Mutating an antibody Fv against 6-carboxy-5,6,7,8-tetrahydropterin synthase

The target is 6-carboxy-5,6,7,8-tetrahydropterin synthase from Pseudomonadota: MEIFVKFDFAASRRLTKLPEAHPCSRVHGHTFEVQITLVGEVDPSTGFMVDFSFVEQKLDDVKAVVDHRYLNDINGLENPTTEILAQWLWQYLSRDLSTLTTISVQEHYSRGVTYRGD

The starting Fv, numbered sequentially along each chain: VH: QVQLQQSGAELARPGASVKLSCKATGYSFRHLVIQWVKQRPGQGMEWIGAIVAGYGVTRYTQKFKGKATLTADKSSSTAFMQLRSLASEDSAVYYCARNPSYESPNDFAYWGQGTTLTVSS VL: QAVVTQESALTTSPGETVTLTCRSSTGAVTEITYTNWVQEKPDHLFTGLIGGTSNRLPGVPARFSGSLIGDKAALTITGAQTEDEAIYFCALWFNSKFVFGGGTKLTVL

Predicted structure:
């Protein structure tokens, strides 16, 4: 069974590879919505996902790193496009979430990035 | 005591396939993560891939995609690595290693004794 | 492709403190690079020492510790013993895959 878990965080960033006239070349803030998917197992005795609290703990750990931060100060996020942020989140979470299958990051309701660890 | 028991030495011809085994004891199979490593003299250590045994989820280094296939059998608590299209560069000692706990799925805590594979023409 | 570099050989004496390092070609080694340290003794006897950069694995003596020093991962043996003569590998986590260093041969004289 594949399951999903979501979290969000608010952070500031600037995109360092854009022309100075572009608005995103300046420091700006976003709320980022993150969804992860992973292979999980339902405990037959409870009907709930096994190890759900462990997954939530790992999401809380990464949220503590990125939430209310200036992303450009974080190692690996010096040019924090949504694509690079998704890859960075994968690097962070796949250490402990061995069945992780996707990470999706949205800063806009109509579009986002999905990364599969390639 | 936690032990990984690997299958015995293999001798194979070029082009053949071989299936190496790694039996794990003393841990819940659901969260057992078995990682496979190749060691050749003078070539150091190469990570091949990993399997989350209870779920069958696999990861491979690009070099070993298509060369290695990782599987696991719950009833025997055994992980397997099949190597196909064998060539001389596949001659090596192959190790399995496992995690110490479900909270540390990617740690190389316990290692098997290794299986020597010799591919001769 | 990342290259993981270790000292090829180090020599120490019983009771001394020795530090082995592990460097990545792609940049600084951090907690998200998830360093593992593994010991190889003669006759292919492998033992996991450190996981997750600093977490000492089950059964590993307290004299072994893992850390980050500058932009490198480090394995420190505080009060080296003659039985610590071995080859030490680090492995770094990149994109859900490990890359091993070449190994450090530690001699204890």
């Amino acid at each position: 069974m594949e399951i999903f878990v979501k979290f969000d965080f608010a952070a500031s960033r600037r995109l360092t590879k854009l022309p100075e006239a572009h608005p995103c070349s300046r420091v700006h803030g976003h709320t980022f919505e993150v969804q992860i998917t992973l292979v999980g197992e339902v405990d037959p005795s409870t009907g709930f996902m096994v190890d759900f609290s462990f997954v939530e703990q790992k999401l809380d750990d990464v949220k503590a790193v990125v939430d209310h931060r200036y992303l450009n100060d974080i190692n690996g996020l010096e040019n924090p496009t949504t694509e690079i942020l998704a890859q960075w989140l994968w690097q962070y979470l796949s250490r402990d979430l061995s069945t992780l299958t996707t990470i999706s990051v949205q800063e806009h309701y109509s579009r986002g990035v999905t990364y599969r660890g390639d | 005591q936690v032990q990984l028991q690997q299958s015995g030495a293999e001798l194979a011809r070029p082009g053949a396939s071989v299936k190496l085994s790694c039996k794990a004891t003393g841990y819940s199979f659901r969260h057992l993560v078995i990682q496979w490593v190749k060691q050749r003299p003078g070539q150091g250590m190469e990570w091949i891939g990993a399997i989350v045994a209870g779920y069958g989820v696999t990861r491979y280094t690009q070099k070993f995609k298509g060369k290695a296939t990782l599987t696991a059998d719950k009833s025997s608590s055994t992980a397997f690595m099949q190597l196909r299209s064998l060539a001389s560069e596949d001659s090596a000692v192959y190790y399995c290693a496992r995690n110490p706990s479900y909270e540390s799925p990617n740690d190389f805590a316990y290692w098997g004794q290794g299986t020597t594979l010799t591919v001769s023409s | 492709q990342a290259v993981v570099t270790q000292e090829s050989a180090l020599t120490t004496s019983p009771g001394e403190t020795v530090t082995l390092t592990c460097r990545s070609s792609t940049g600084a080694v951090t907690e998200i690079t998830y360093t593992n340290w593994v010991q190889e003794k003669p006759d292919h006897l492998f033992t996991g020492l450190i996981g997750g950069t600093s977490n000492r694995l089950p059964g590993v003596p307290a004299r072994f510790s893992g850390s980050l020093i500058g932009d490198k991962a480090a394995l420190t043996i505080t009060g080296a013993q003659t039985e610590d003569e071995a080859i030490y590998f680090c492995a770094l986590w990149f994109n859900s895959k490990f890359v091993f260093g070449g190994g450090t041969k530690l001699t204890v004289l």

All structures and binding outcomes here are predictions from modeled interfaces, not measurements.

1. Heavy V57F + light F94L is strongly disfavored by the calculation against the starting design, our initial reference. Heavy V57 in CDR-H2 rests against target V39 and T99, while light F94 in CDR-L3 only grazes target Q91. The candidate has no reliable pose to inspect. Phenylalanine may be too bulky for the valine's place, but the two mutations can't be separated.

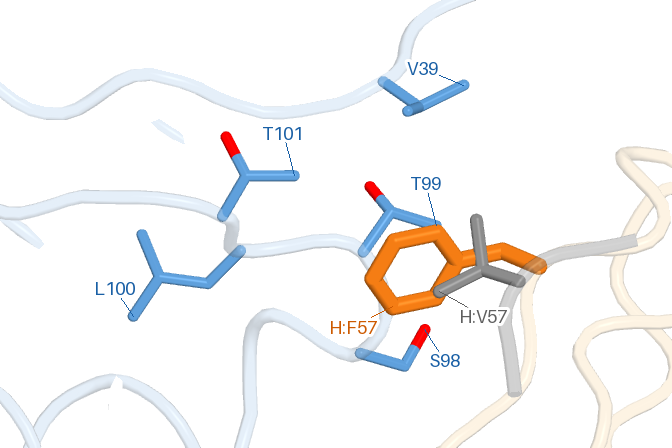
Heavy V57F near target V39, S98 and T99, with the old side chain gray, the new one orange and target residues blue. Throughout, dashed lines are the polar contacts of just the one model drawn; a bond that most other predictions lack is treated as absent in the text.

2. The calculation also strongly disfavors light Y34K + W93L. Light Y34 in CDR-L1 and W93 in CDR-L3 both lie against target R95, and W93 also hydrogen bonds to target Q91 and S94. No dependable pose emerges. Plausibly, lysine is repelled by the arginine, and leucine can't replace the tryptophan's broad surface.

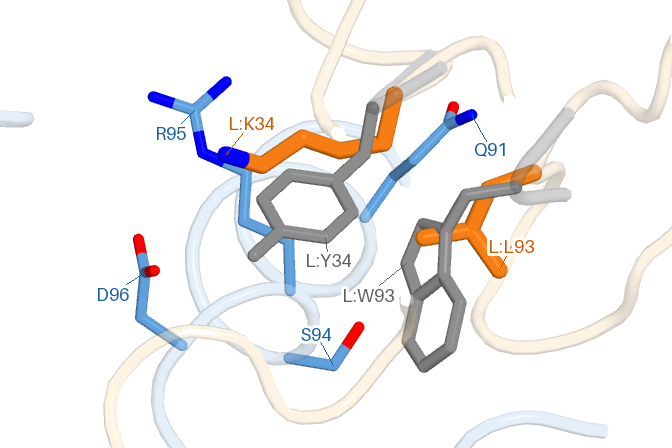
Light Y34K and W93L beside target Q91, S94 and R95.

3. Heavy Y55L + E103V is disfavored. At heavy 55 in CDR-H2, leucine keeps the tyrosine's contacts with target G40, E41 and T99 but loses V39. Heavy 103 in CDR-H3 touches target F54 either way. Heavy R30 gains a salt bridge to target D43, but heavy V52, V57 and Y102 lose some packing, which may outweigh it.

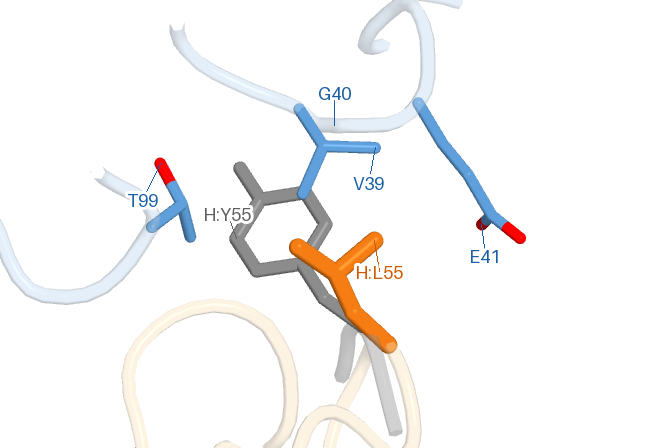
Heavy Y55L with target V39, G40, E41 and T99.

4. Light T33N + W93L + K97T comes out disfavored. Light T33 and K97 only brush target Q91 and G117, respectively, so W93 has the most to lose. The placement of the Fv is again uncertain. That casts suspicion on leucine at light 93, though it hasn't been tested alone.

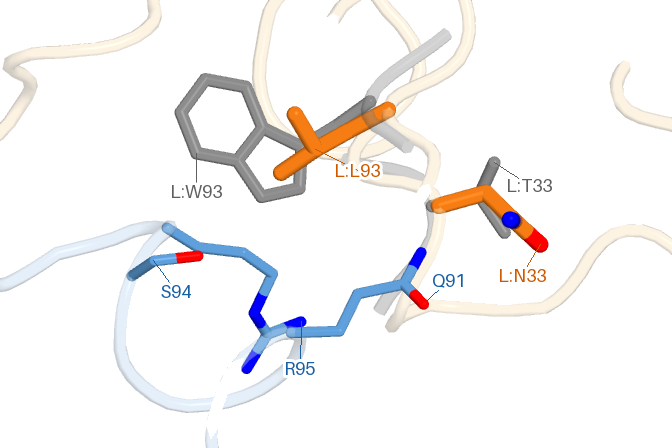
Light W93L and T33N near target Q91, S94 and R95.

5. Light W93M + N95M is favored by the calculation and becomes the reference. Light M93 gives up the tryptophan's contacts with target S94 but retains packing against R95 and the backbone hydrogen bond to Q91. Light 95 keeps its own backbone bond to target Q91 and trades a hydrogen bond to Y115 for packing across Q87, W90, Q91 and Y115. A long, flexible, nonpolar side chain suits those aromatic rings, which probably helps offset the losses, including light T30's packing against target N75.

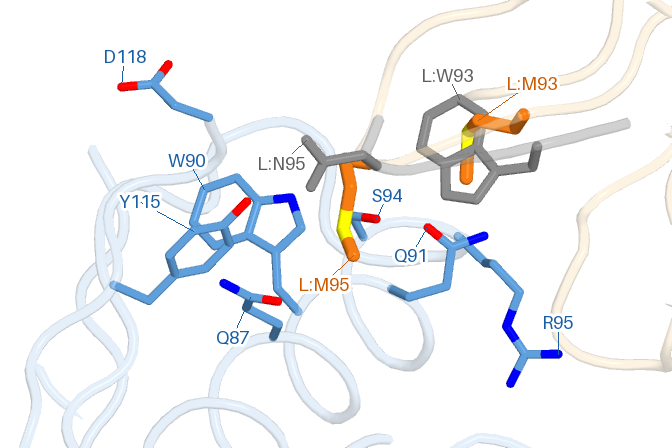
Light W93M and N95M among target Q87, W90, Q91, S94, R95 and Y115.

6. Against this new reference, heavy Y102V + light M95V is disfavored. In CDR-H3, heavy Y102 leans on target F54, whereas valine makes no lasting contact. Light V95 keeps the backbone bond to target Q91 and touches Y115 and G117, but no longer covers Q87 or W90. Both valines look too short for the job.

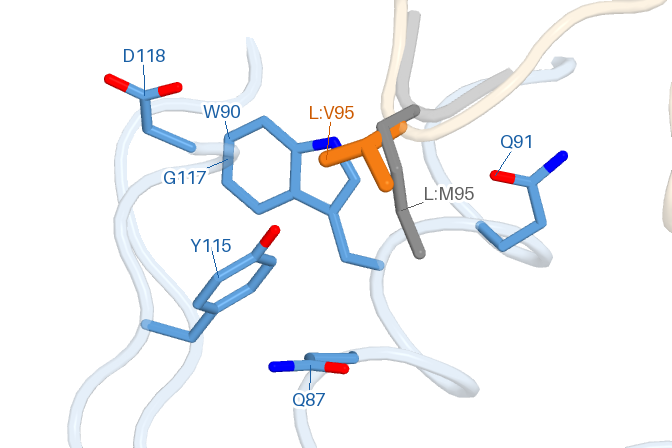
Light M95V near target Q87, W90, Y115 and G117.

7. Heavy Y55W + heavy Y102S + light S96R is disfavored by a wide margin. The mutations enlarge the ring beside target G40, E41 and T99, remove the ring against target F54, and replace a serine that hydrogen bonds to target W90 and S94. With no trustworthy pose, crowding and lost packing are both only guesses.

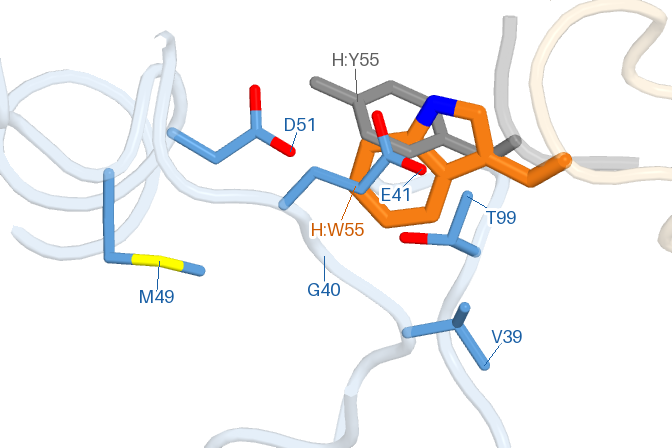
Heavy Y55W beside target G40, E41 and T99.

8. Heavy V57S + light M95E + light S96Q is strongly disfavored too, and the model can't settle on a pose. Serine offers target V39 and T99 less nonpolar surface than valine, and glutamate puts a charge where methionine covers target W90 and Y115. Glutamine may be too long to reproduce light S96's hydrogen bonds. Any of these could be responsible.

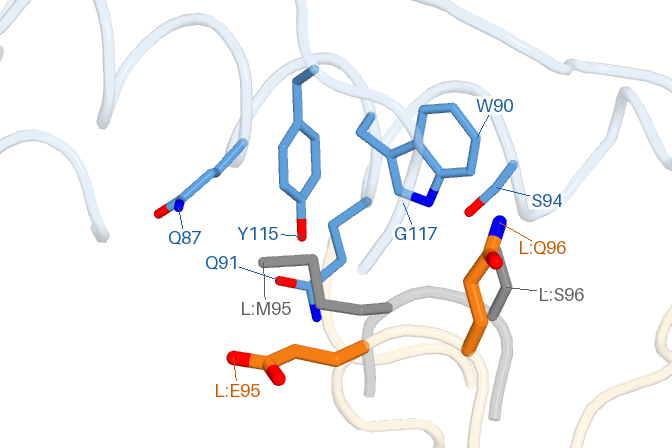
Light M95E and S96Q near target W90, Q91, S94 and Y115.

9. The calculation heavily disfavors heavy V33A + P105A. Heavy V33 in CDR-H1 just skims target S98, while P105 sits against target D96 and S98. The resulting pose is unreliable. Proline restricts the backbone as well as providing surface, so losing it might loosen CDR-H3, and the valine might support neighboring loops.

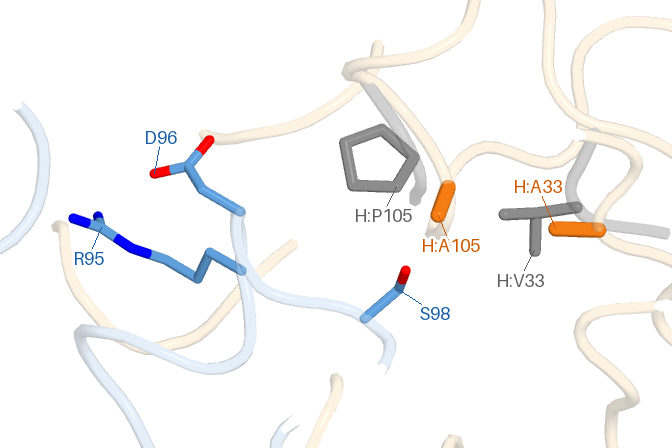
Heavy P105A and V33A near target R95, D96 and S98.

10. Heavy V33G + light T30I + light S96A is disfavored. Heavy G33 loses the faint contact with target S98, while light I30 packs against target N75, which threonine only grazes. Light A96 has no hydroxyl, so the hydrogen bonds to target W90 and S94 disappear. Light E31 also loses its backbone bond to target R95. These losses seem to outweigh the packing and heavy R30's new bonds to the target backbone at E41 and M49.

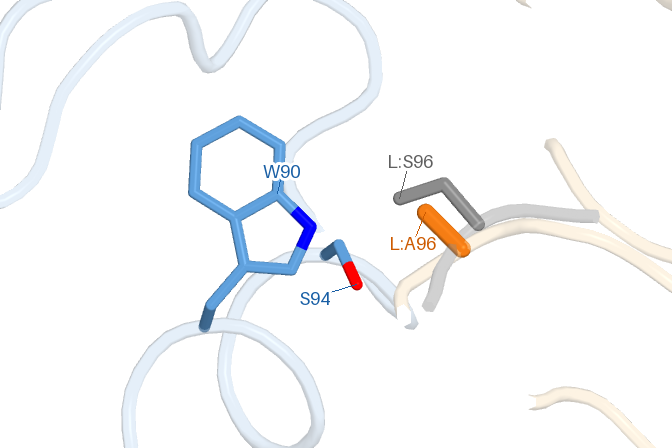
Light S96A next to target W90 and S94.

11. Light T30L + K97R is favored, so both mutations join the two methionines in the reference. Light L30 turns a glancing contact with target N75 into real packing. Light R97 hydrogen bonds to the backbone of target G117, where lysine has no steady contact; arginine's reach and extra donors suit a backbone carbonyl. Either gain could matter, and the pair prevails even though light E31 loses its backbone bond to target R95.

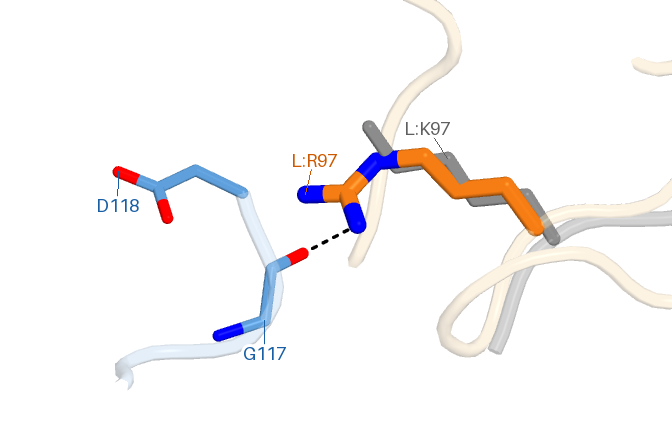
Light K97R near target G117 and D118.

12. Heavy R30V + light I32T + light T33E is disfavored against the updated reference. Valine removes heavy R30's salt bridge with target E41. Light I32 nestles among target W88, Q91, Y92 and R95, but the smaller, more polar threonine keeps only the Y92 packing and the backbone bond to Q91. Light 33 stays peripheral. Heavy Y55 and Y102 also lose contacts, so the cost is probably spread around.

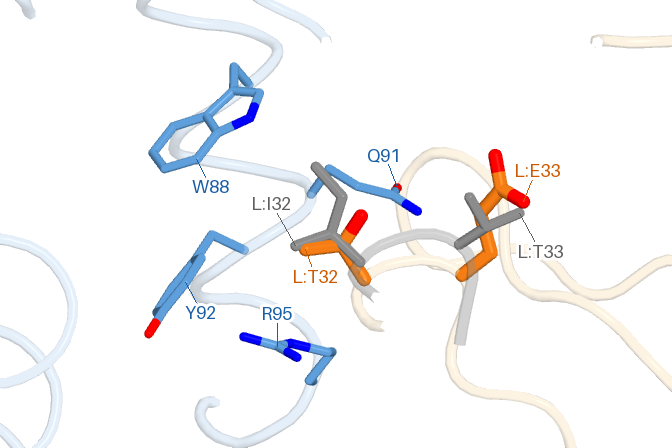
Light I32T and T33E beside target W88, Q91, Y92 and R95.

13. The calculation disfavors heavy E103D + heavy N106H + light M95N. Heavy 103 is marginal before and after. Heavy N106 hydrogen bonds to the backbone of target S94 and R95, while histidine keeps the S94 bond and merely packs against R95 and S98. Light N95 regains its hydrogen bond to target Y115 but surrenders Q87 and W90, again suggesting that methionine's coverage is worth more. Heavy Y102 also loses its hold on target D51 and F54.

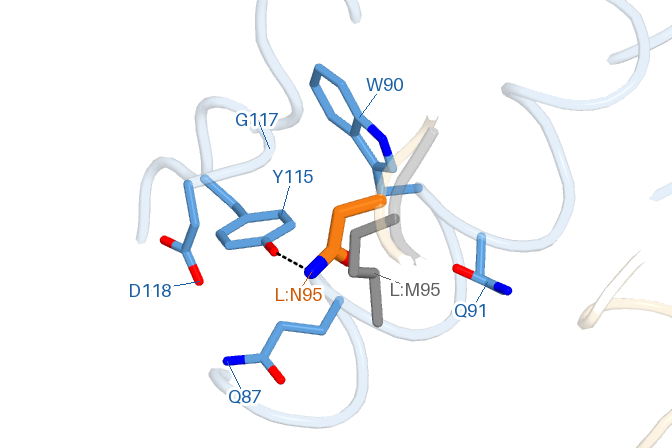
Light M95N with target Q87, W90, Q91 and Y115.

14. Heavy R30W + light Y34R is strongly disfavored. Tryptophan spreads over target E41 through P44 but forfeits the E41 salt bridge. Light R34 forms a salt bridge with target D96, yet sits close to the like-charged R95, which light I32 no longer packs against. Light E31 gains a salt bridge to that arginine without rescuing the candidate. Both basic residues tried at light 34 appear in strongly disfavored candidates, which fits charge repulsion.

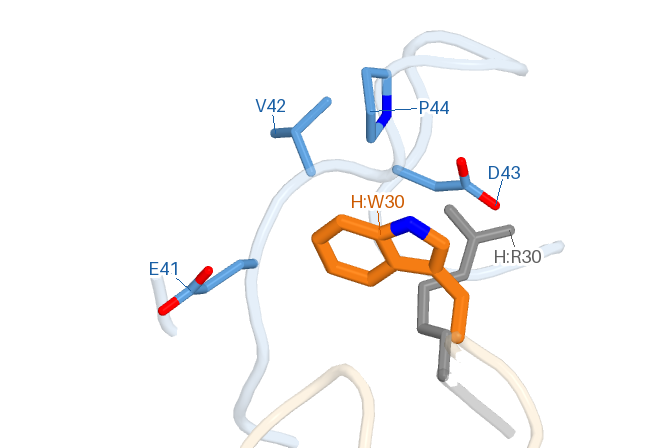
Heavy R30W along target E41, V42, D43 and P44.

15. Heavy Y102L + light E31Y + light F94Q ends up disfavored. Light 31 and 94 remain at the fringe of target R95 and Q91, respectively. The clear change is at heavy 102, where leucine keeps neither the hydrogen bond to target D51 nor the packing against D51 and F54. That loss likely dominates, despite a new hydrogen bond from heavy Y55 to target E41.

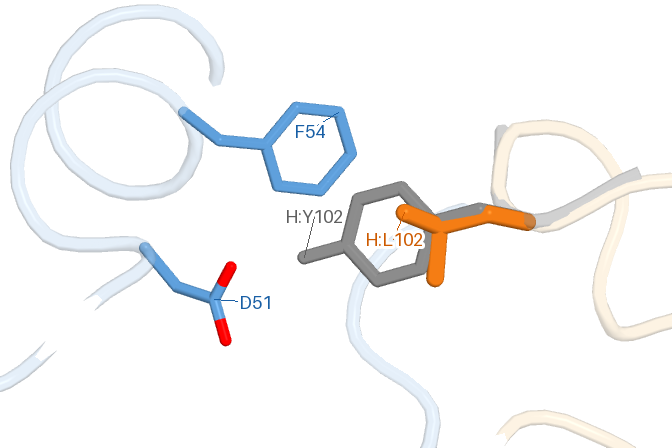
Heavy Y102L near target D51 and F54.

16. Heavy Y55L + light T33I + light Y34D is favored by the calculation and becomes the reference. Heavy L55 keeps target V39 and E41 but lets go of G40 and T99. Light 33 still only brushes target Q91, and light D34 makes weak contact with Q91 and R95 in place of the tyrosine's R95 packing. Light E31 recovers its backbone bond to target R95 and light M93 now packs against target S94, while light S96 loses its S94 bond. The contacts don't clearly explain the gain. Aspartate may complement the arginine's charge, though no salt bridge appears. Y55L was also in disfavored candidate 3, so it can't be credited on its own.

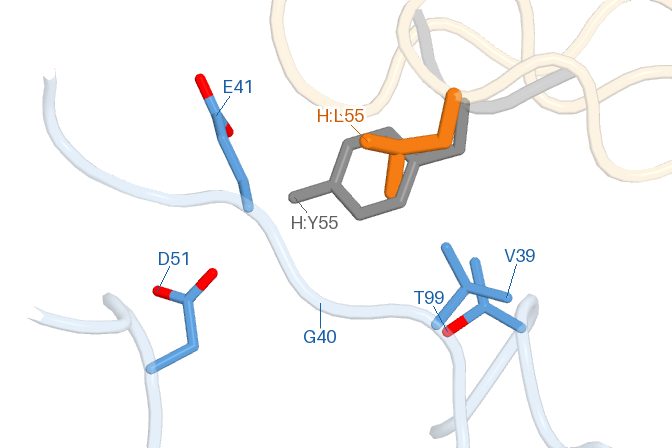
Heavy Y55L beside target V39, G40, E41 and T99.

Candidate 16 is the best overall, carrying heavy Y55L and light T30L + T33I + Y34D + W93M + N95M + K97R. The calculation strongly favors it over the start, and its interface is modeled with confidence.

Its sequence: VH: QVQLQQSGAELARPGASVKLSCKATGYSFRHLVIQWVKQRPGQGMEWIGAIVAGLGVTRYTQKFKGKATLTADKSSSTAFMQLRSLASEDSAVYYCARNPSYESPNDFAYWGQGTTLTVSS VL: QAVVTQESALTTSPGETVTLTCRSSTGAVLEIIDTNWVQEKPDHLFTGLIGGTSNRLPGVPARFSGSLIGDKAALTITGAQTEDEAIYFCALMFMSRFVFGGGTKLTVL

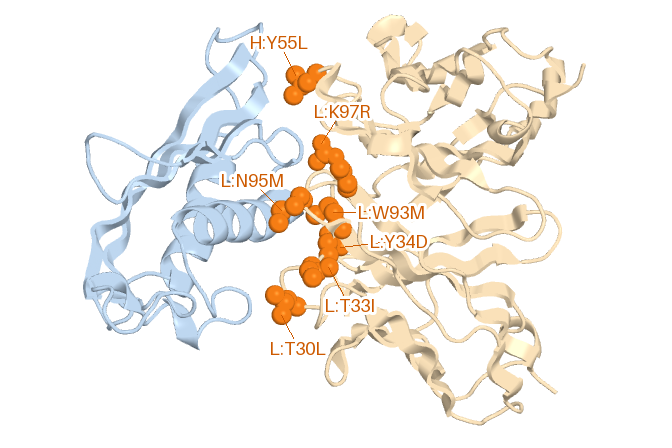
The final complex, with the target pale blue, the binder pale orange and side chains that differ from the start as orange spheres.

So what does this target want? Every candidate combines mutations, so the preferences at single positions are inferences. Around the target helix bearing W90, Q91 and R95, the predictions favor nonpolar packing supported by backbone hydrogen bonds to Q91. That means isoleucine at light 32, methionine at light 93, and another methionine at light 95 to reach target Q87, W90 and Y115. Light 96 suits a small serine bonding to target W90. At the edges, light L30 covers target N75 and light R97 reaches the G117 backbone.

On the heavy chain, the predictions favor keeping R30 for target E41, V57 for V39 and T99, Y102 for D51 and F54, P105 for D96 and S98, and N106 for the S94 and R95 backbone. They argue against positive charge at light 34, leucine at light 93, short or acidic residues at light 95, and trimming heavy V33 or Y102. Extra contacts are not enough when they cost a salt bridge or bring like charges together.